# Nanobody mutations against a RapZ C-terminal domain-containing protein

Our target was a bacterial RapZ C-terminal domain-containing protein.

Target sequence: MLLDLYSFGFRRSGIPSDGSDHGGGFVFDCRCLPNPGKFEEYQVLTGLDTSVQDWLEAKEETVMFLNHVKGTLDLSVKRYIARDFERLMVSCGCTGGQHRSVYVAENLGKHFSRYPGLSVQLTHTERSFWPASTQLQER

Starting nanobody, numbered sequentially along the chain: QVQLQESGGGLVQPGGSLRLSCAASGFTVSDAHLRWYRQAPGEEREFVAFIRKSGDETNYADSVKGRFTISRDNGKNTLYLQMNSLKPEDTAVYFCVAISKDIGVSWGQGTQVTVSS

Computed backbone of the complex, before any changes:
Amino acid sequence: MLLDLYSFGFRRSGIPSDGSDHGGGFVFDCRCLPNPGKFEEYQVLTGLDTSVQDWLEAKEETVMFLNHVKGTLDLSVKRYIARDFERLMVSCGCTGGQHRSVYVAENLGKHFSRYPGLSVQLTHTERSFWPASTQLQER
Amino acid sequence: QVQLQESGGGLVQPGGSLRLSCAASGFTVSDAHLRWYRQAPGEEREFVAFIRKSGDETNYADSVKGRFTISRDNGKNTLYLQMNSLKPEDTAVYFCVAISKDIGVSWGQGTQVTVSS
Repeated sequence: MLLDLYSFGFRRSGIPSDGSDHGGGFVFDCRCLPNPGKFEEYQVLTGLDTSVQDWLEAKEETVMFLNHVKGTLDLSVKRYIARDFERLMVSCGCTGGQHRSVYVAENLGKHFSRYPGLSVQLTHTERSFWPASTQLQER
Repeated sequence: QVQLQESGGGLVQPGGSLRLSCAASGFTVSDAHLRWYRQAPGEEREFVAFIRKSGDETNYADSVKGRFTISRDNGKNTLYLQMNSLKPEDTAVYFCVAISKDIGVSWGQGTQVTVSS
């Protein structure tokens, strides 16, 4: 079973579509998290950069948000595997698709990569709009 | 396997002390931000204490400042919560939590602390 993860910006590409007739999956609004992008030192970085991740991980909201999202997704993932469904689409959004949504999608990807019978694919929809210095690092 | 195991809970009189331990496996405690949360019956989980990865920066809920101390021992790969001057309001299940880019979020199963006269 494929878990198809996306990060996106509500003010950029908007909610990703898979083109299927099922409509499908989850959209999580990560704008409830504190925004590192209002600090100049983080504006040139992304949710892939260690300092942005550290800043977000120090916030209580991040721990509780991830706990609830993972709990909800665990139910769907287990059901989809048991029913031999092929794919589950999960999209994480923030305003620009650069910090919060990127971090959340990466964290979910790590969590679900440990599941037997689950393949995880992660797409950062807004990657081409990120500052150029962050596009040179491979994760 | 990433796992956290709490211990050290129990029954204690008001004004007493307890030290909670949280043994970590599958990751190094200095590589994660570490927290204690607590949950009383019928209530939501409540933040108690935080210690930053790789450093000693700490933060506490106002209700426990001056009474509780979070610490870690990297040699034993263990997180601690020293609880002094305990009050009945501190009665709860206490959970340790670790978060990092490499492990995501991991919760312990909790240890009961009961403060009763």

Every structure and outcome here came from computational prediction of the interface, and nothing was measured.

## 1. V105I

When the binder took on V105I, the predicted result was improved binding. In CDR3, Val105 had rested against the target's Leu66. Isoleucine, one carbon larger, also reached Val63 and Lys70, plausibly covering more nonpolar surface on that helix. The backbone of the binder's Gly104 gained a hydrogen bond to target Asn107, while its Ile99 and Trp107 lost contact with target Val63 and Met64, respectively. This candidate became the parent sequence.

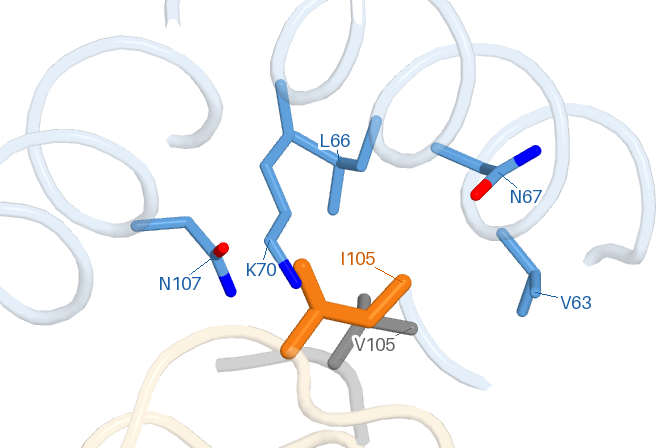
V105I, with the old side chain gray, the new one orange, and target residues including Val63, Leu66 and Lys70 blue. Dashes in these pictures mark polar contacts in a single prediction; a bond that most other predictions lack is treated as absent in the text.

## 2. F50V

Here's what F50V did: it sharply lowered predicted affinity. Phe50, in CDR2, had lain against the target's Ala58, and with valine the binder could not be placed reliably. Alanine offers little surface, so reaching and covering it probably took a large ring. We kept Phe50.

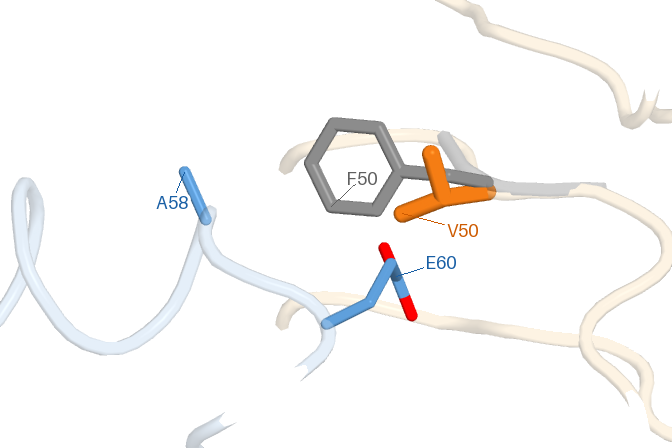
F50V laid onto the parent's pose, beside target Ala58 and Glu60.

## 3. G104N + I105V

Swapping in G104N + I105V left a much weaker binder in the prediction, with no dependable binding geometry. In the parent's CDR3, Gly104 had hydrogen-bonded to target Asn107 through its backbone, and Ile105 had met target Val63, Leu66 and Lys70. Notice that this candidate was simply the starting design plus Asn104. That pointed to the loss of glycine, whose small size or flexibility the loop may have needed. Neither mutation was retained.

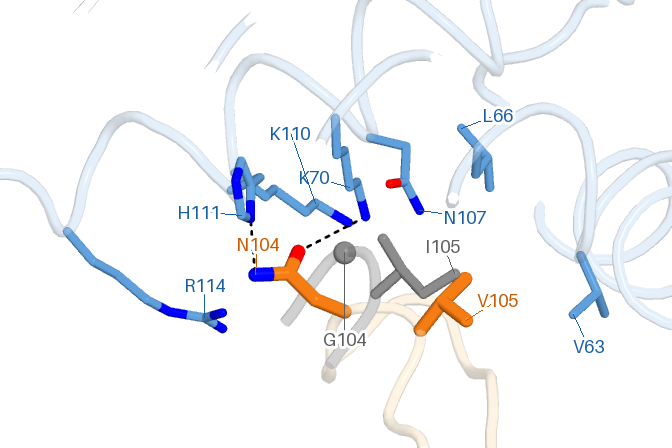
G104N + I105V, with target residues including Val63, Leu66, Lys70 and Asn107.

## 4. R52S

The R52S variant was predicted to bind more avidly than the parent sequence. Arg52, in CDR2, had only grazed the target's Ala58, and serine made no lasting contact, so the contacts did not explain the gain. Perhaps a long, charged side chain with no partner had been a burden. Ser52 was carried forward.

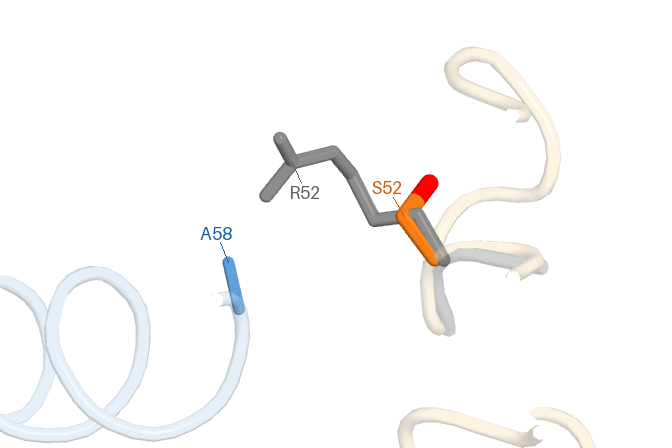
R52S near target Ala58.

## 5. S100Y

The predicted consequence of S100Y was greatly weakened binding. Ser100, in CDR3, had merely brushed the target's Glu57 and Asn107, yet with tyrosine no convincing complex emerged. A residue that hardly meets the target can still shape its loop, and the ring may have disturbed that shape. Serine stayed.

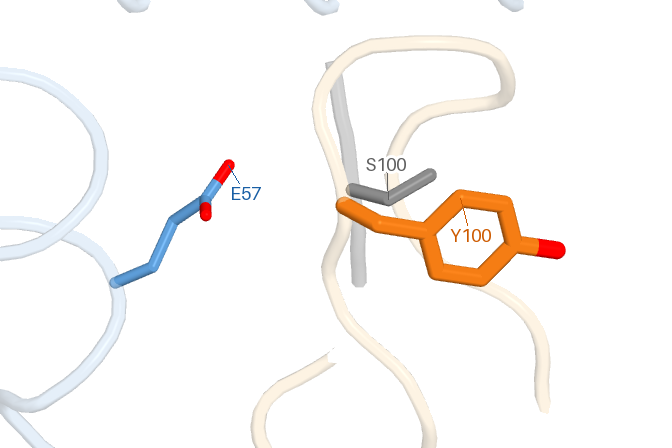
S100Y near target Glu57.

## 6. R35T + I105E

With R35T + I105E, the predicted result was a severe loss of binding, and the binder's placement became uncertain. Arg35, in CDR1, had hydrogen-bonded to the backbone of target Glu57 and Ala58 and leaned on Val63; threonine was probably too short to do that. Meanwhile, glutamate put a charge where CDR3's Ile105 had touched the target's nonpolar Val63 and Leu66. Either mutation could have been responsible, and we dropped both.

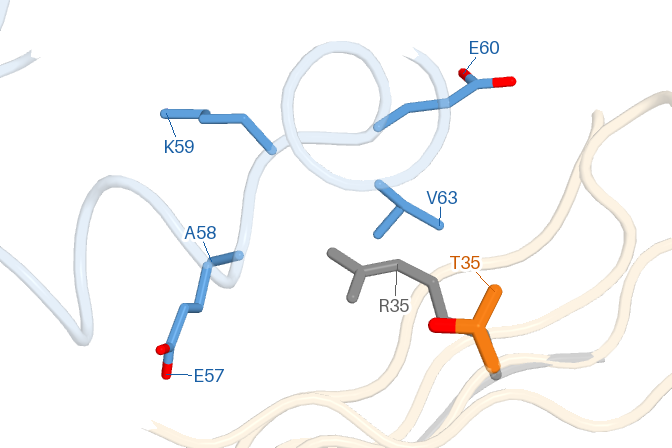
R35T laid onto the parent's pose, with target Glu57, Ala58, Lys59, Glu60 and Val63.

## 7. H33N

Here's what H33N did to predicted affinity: it cut it steeply. His33, in CDR1, had sat against the target's Glu57, and the asparagine variant found no trustworthy position on the target. Asparagine can mimic some of histidine's hydrogen bonding, so the missing ingredient may have been the ring's broader surface. His33 remained.

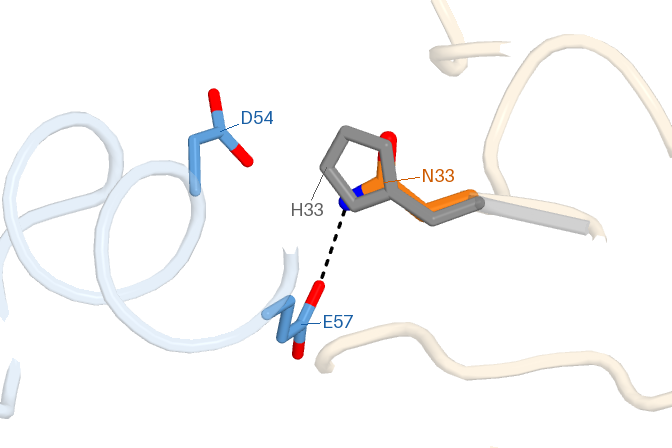
H33N beside target Asp54 and Glu57.

## 8. I99F

Swapping in I99F gave a far weaker predicted binder. Ile99, in CDR3, had contacted the target's Glu57. Phenylalanine kept that contact and added Val63, while the binder's Lys101 gained packing against target Gln53 and a backbone hydrogen bond to Glu57.

But look at what went missing. The binder's Val2 left target Arg114, its Gly104 lost the bond to target Asn107, and its Trp107 left target Val63. The rigid ring may have bought local contact by shifting the rest of the binder. We stayed with isoleucine.

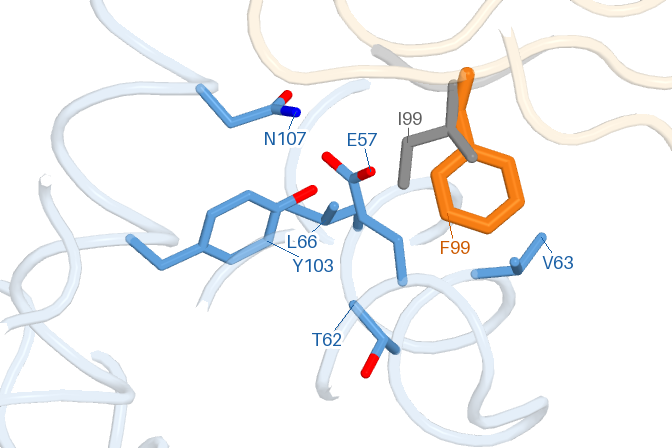
I99F among target residues including Glu57, Val63 and Leu66.

## 9. K101L

The K101L variant was expected to bind far less avidly than the parent sequence. Lys101, in CDR3, had skimmed the target's Thr50, Gln53, Glu57 and Lys110, and leucine yielded no credible binding arrangement. Being shorter and wholly nonpolar, it may have given up lysine's loose attraction to Glu57 without filling the space. The parent was unchanged.

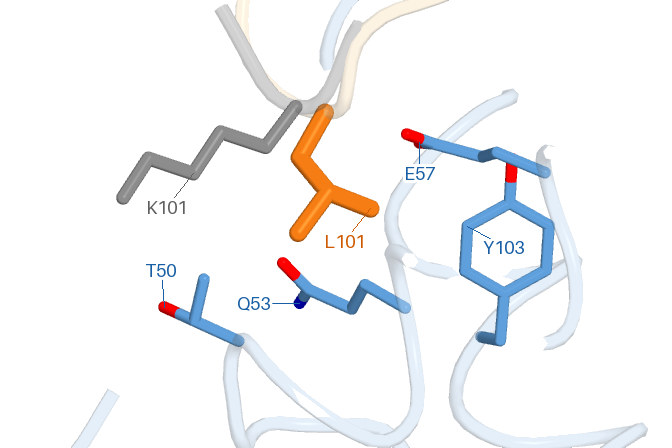
K101L laid onto the parent's pose, with target Thr50, Gln53, Glu57 and Tyr103.

## 10. K101W + I105Q

The predicted consequence of K101W + I105Q was strengthened binding. Where CDR3's Lys101 had made only glancing contacts, tryptophan settled against the target's Leu48, Gln53, Tyr103, Glu106 and Lys110, and its backbone hydrogen-bonded to Glu57. A broad ring can lie against both nonpolar groups and the carbon stems of polar side chains.

At binder position 105, isoleucine had touched target Val63 and Leu66; glutamine stayed against Val63 and hydrogen-bonded to its backbone. The binder's Val2 and Gly104 lost their links to target Arg114 and Asn107. This candidate alone could not divide the credit, and both mutations went forward.

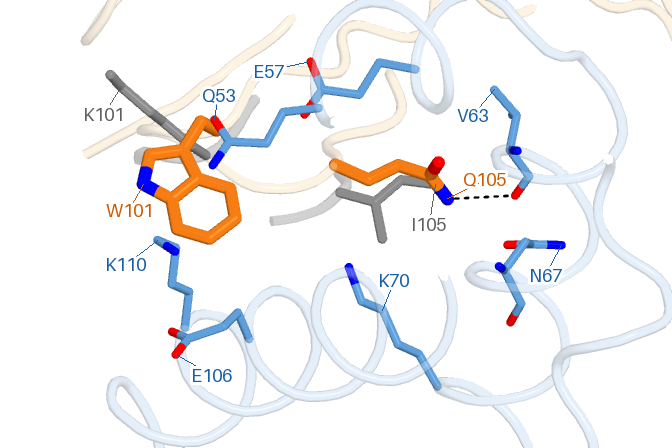
K101W + I105Q, with target residues including Gln53, Glu57, Val63, Glu106 and Lys110.

## 11. W101K

When the binder took on W101K, the result was a large predicted loss of binding. With Gln105 still in place, this isolated the tryptophan. Its extensive packing and backbone hydrogen bond gave way to lysine's faint contacts with target Thr50, Gln53, Glu57 and Lys110. Farther off, target Glu60 lost its salt bridge and packing with the binder's Arg35, and its hydrogen bond with framework Tyr37. Trp101 thus appeared to steady the wider interface, and we kept it.

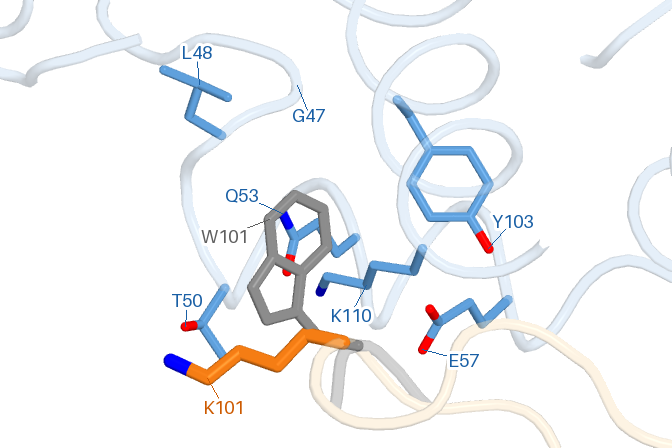
W101K among target residues including Leu48, Gln53, Glu57, Tyr103 and Lys110.

## 12. S100T

Here's what S100T did: it lowered predicted affinity drastically, leaving no well-defined complex. Ser100, in CDR3, had scarcely touched the target's Glu57, so lost contacts offered little explanation. Threonine adds only a methyl group, but branches next to the backbone. Together with the tyrosine result, this suggested that the loop tolerated little extra bulk here. Ser100 was retained.

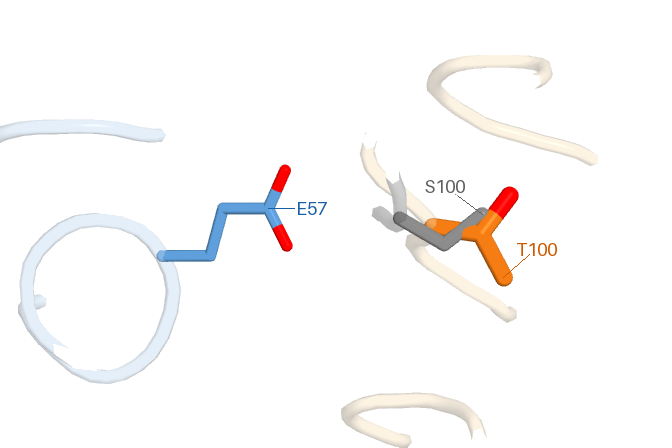
S100T near target Glu57.

## 13. I99L

Swapping in I99L left a stronger predicted binder. Leucine contacted the target's Glu57 just as isoleucine had, and the only addition was framework Tyr37 nestling against target Glu60. Leucine is the same size but branches farther from the backbone, which may have eased the fit of CDR3 without phenylalanine's bulk. Leu99 joined the parent sequence.

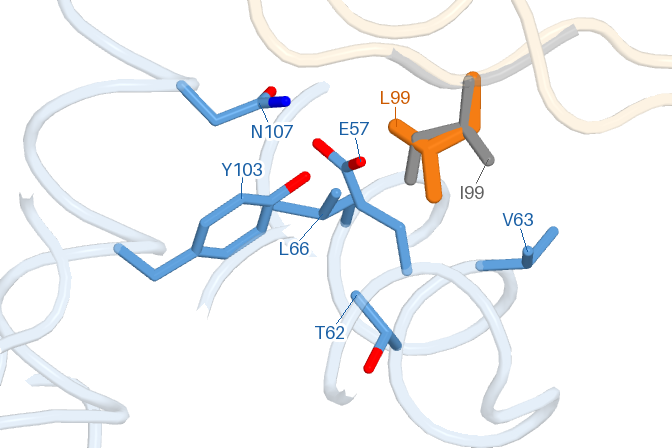
I99L among target residues including Glu57, Val63 and Leu66.

## 14. Q105W

The Q105W variant was predicted to bind much less avidly than the parent sequence. Gln105, in CDR3, had been touching target Val63 and Leu66 and hydrogen-bonding to the Val63 backbone. Tryptophan lost Val63 entirely and lay along Leu66, Asn67 and Lys70.

The binder's His33 gained a hydrogen bond to target Asp54 and contact with Ala58, but its Tyr37 and Trp101 lost packing on target Glu60 and Leu48. The ring was probably too large to fit without displacing the binder. Glutamine stayed.

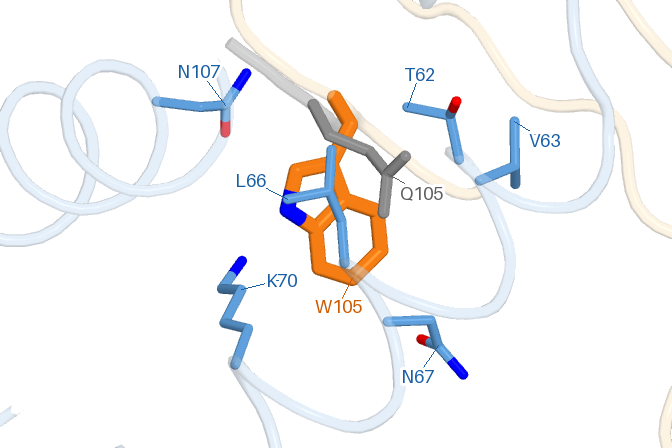
Q105W beside target residues including Val63, Leu66, Asn67 and Lys70.

## 15. K53Y

The predicted consequence of K53Y was much weaker binding. Lys53, in CDR2, had formed a salt bridge with the target's Asp54. Neutral tyrosine could not replace that charge pairing, which likely explained why the binder no longer docked convincingly. We kept Lys53.

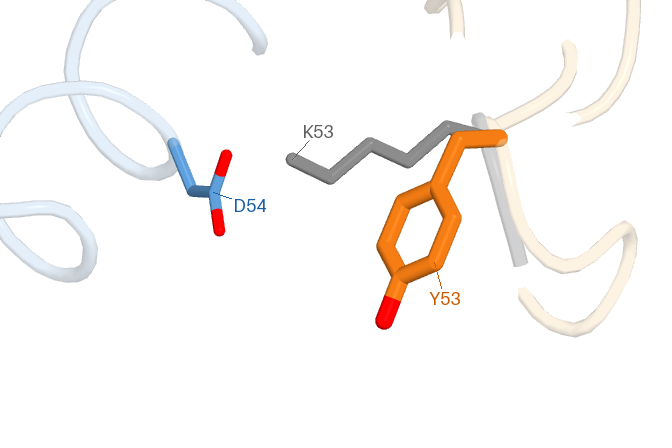
K53Y laid onto the parent's pose, beside target Asp54.

## What the predictions favored

The best design was candidate 13, carrying R52S + I99L + K101W + V105Q relative to the start. It was predicted to bind far better than the starting nanobody, with a confidently modelled interface.

Final sequence: QVQLQESGGGLVQPGGSLRLSCAASGFTVSDAHLRWYRQAPGEEREFVAFISKSGDETNYADSVKGRFTISRDNGKNTLYLQMNSLKPEDTAVYFCVALSWDIGQSWGQGTQVTVSS

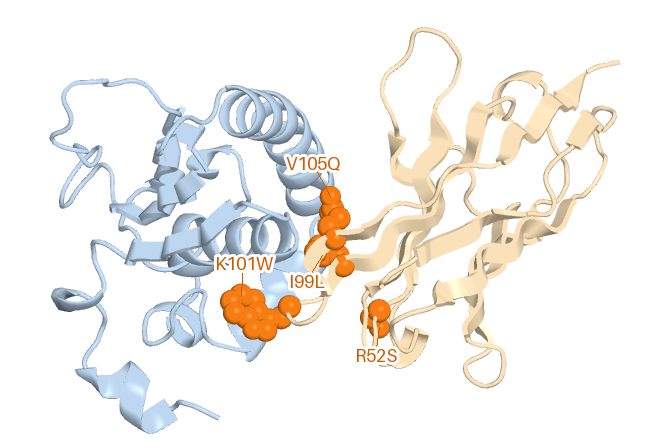
The final complex, with the target pale blue, the binder pale orange and side chains that differ from the start as orange spheres.

So what did this largely helical site want? Around target Asp54 to Glu60, the predictions favored positive charges and rings on the binder: Lys53 paired with Asp54, His33 against Glu57, Phe50 over Ala58, and Arg35 bridging to Glu60 while bonding to nearby backbone. The binder's framework contributed too, with Tyr37 and Phe47 at Glu60, and Trp107 along Val63, Met64 and Asn67, though these were never varied.

In CDR3, the predictions favored a broad aromatic at 101, where tryptophan spanned target Leu48, Gln53, Tyr103, Glu106 and Lys110. They preferred leucine at 99 and a medium-sized side chain at 105 that reached target Val63, as isoleucine and glutamine did. Small residues suited binder positions 52, 100 and probably 104.

The changes to avoid, by these predictions, were bulky aromatics at 99 or 105, enlarging Ser100, giving up Trp101, shrinking His33 or Phe50, and removing the charge of Lys53.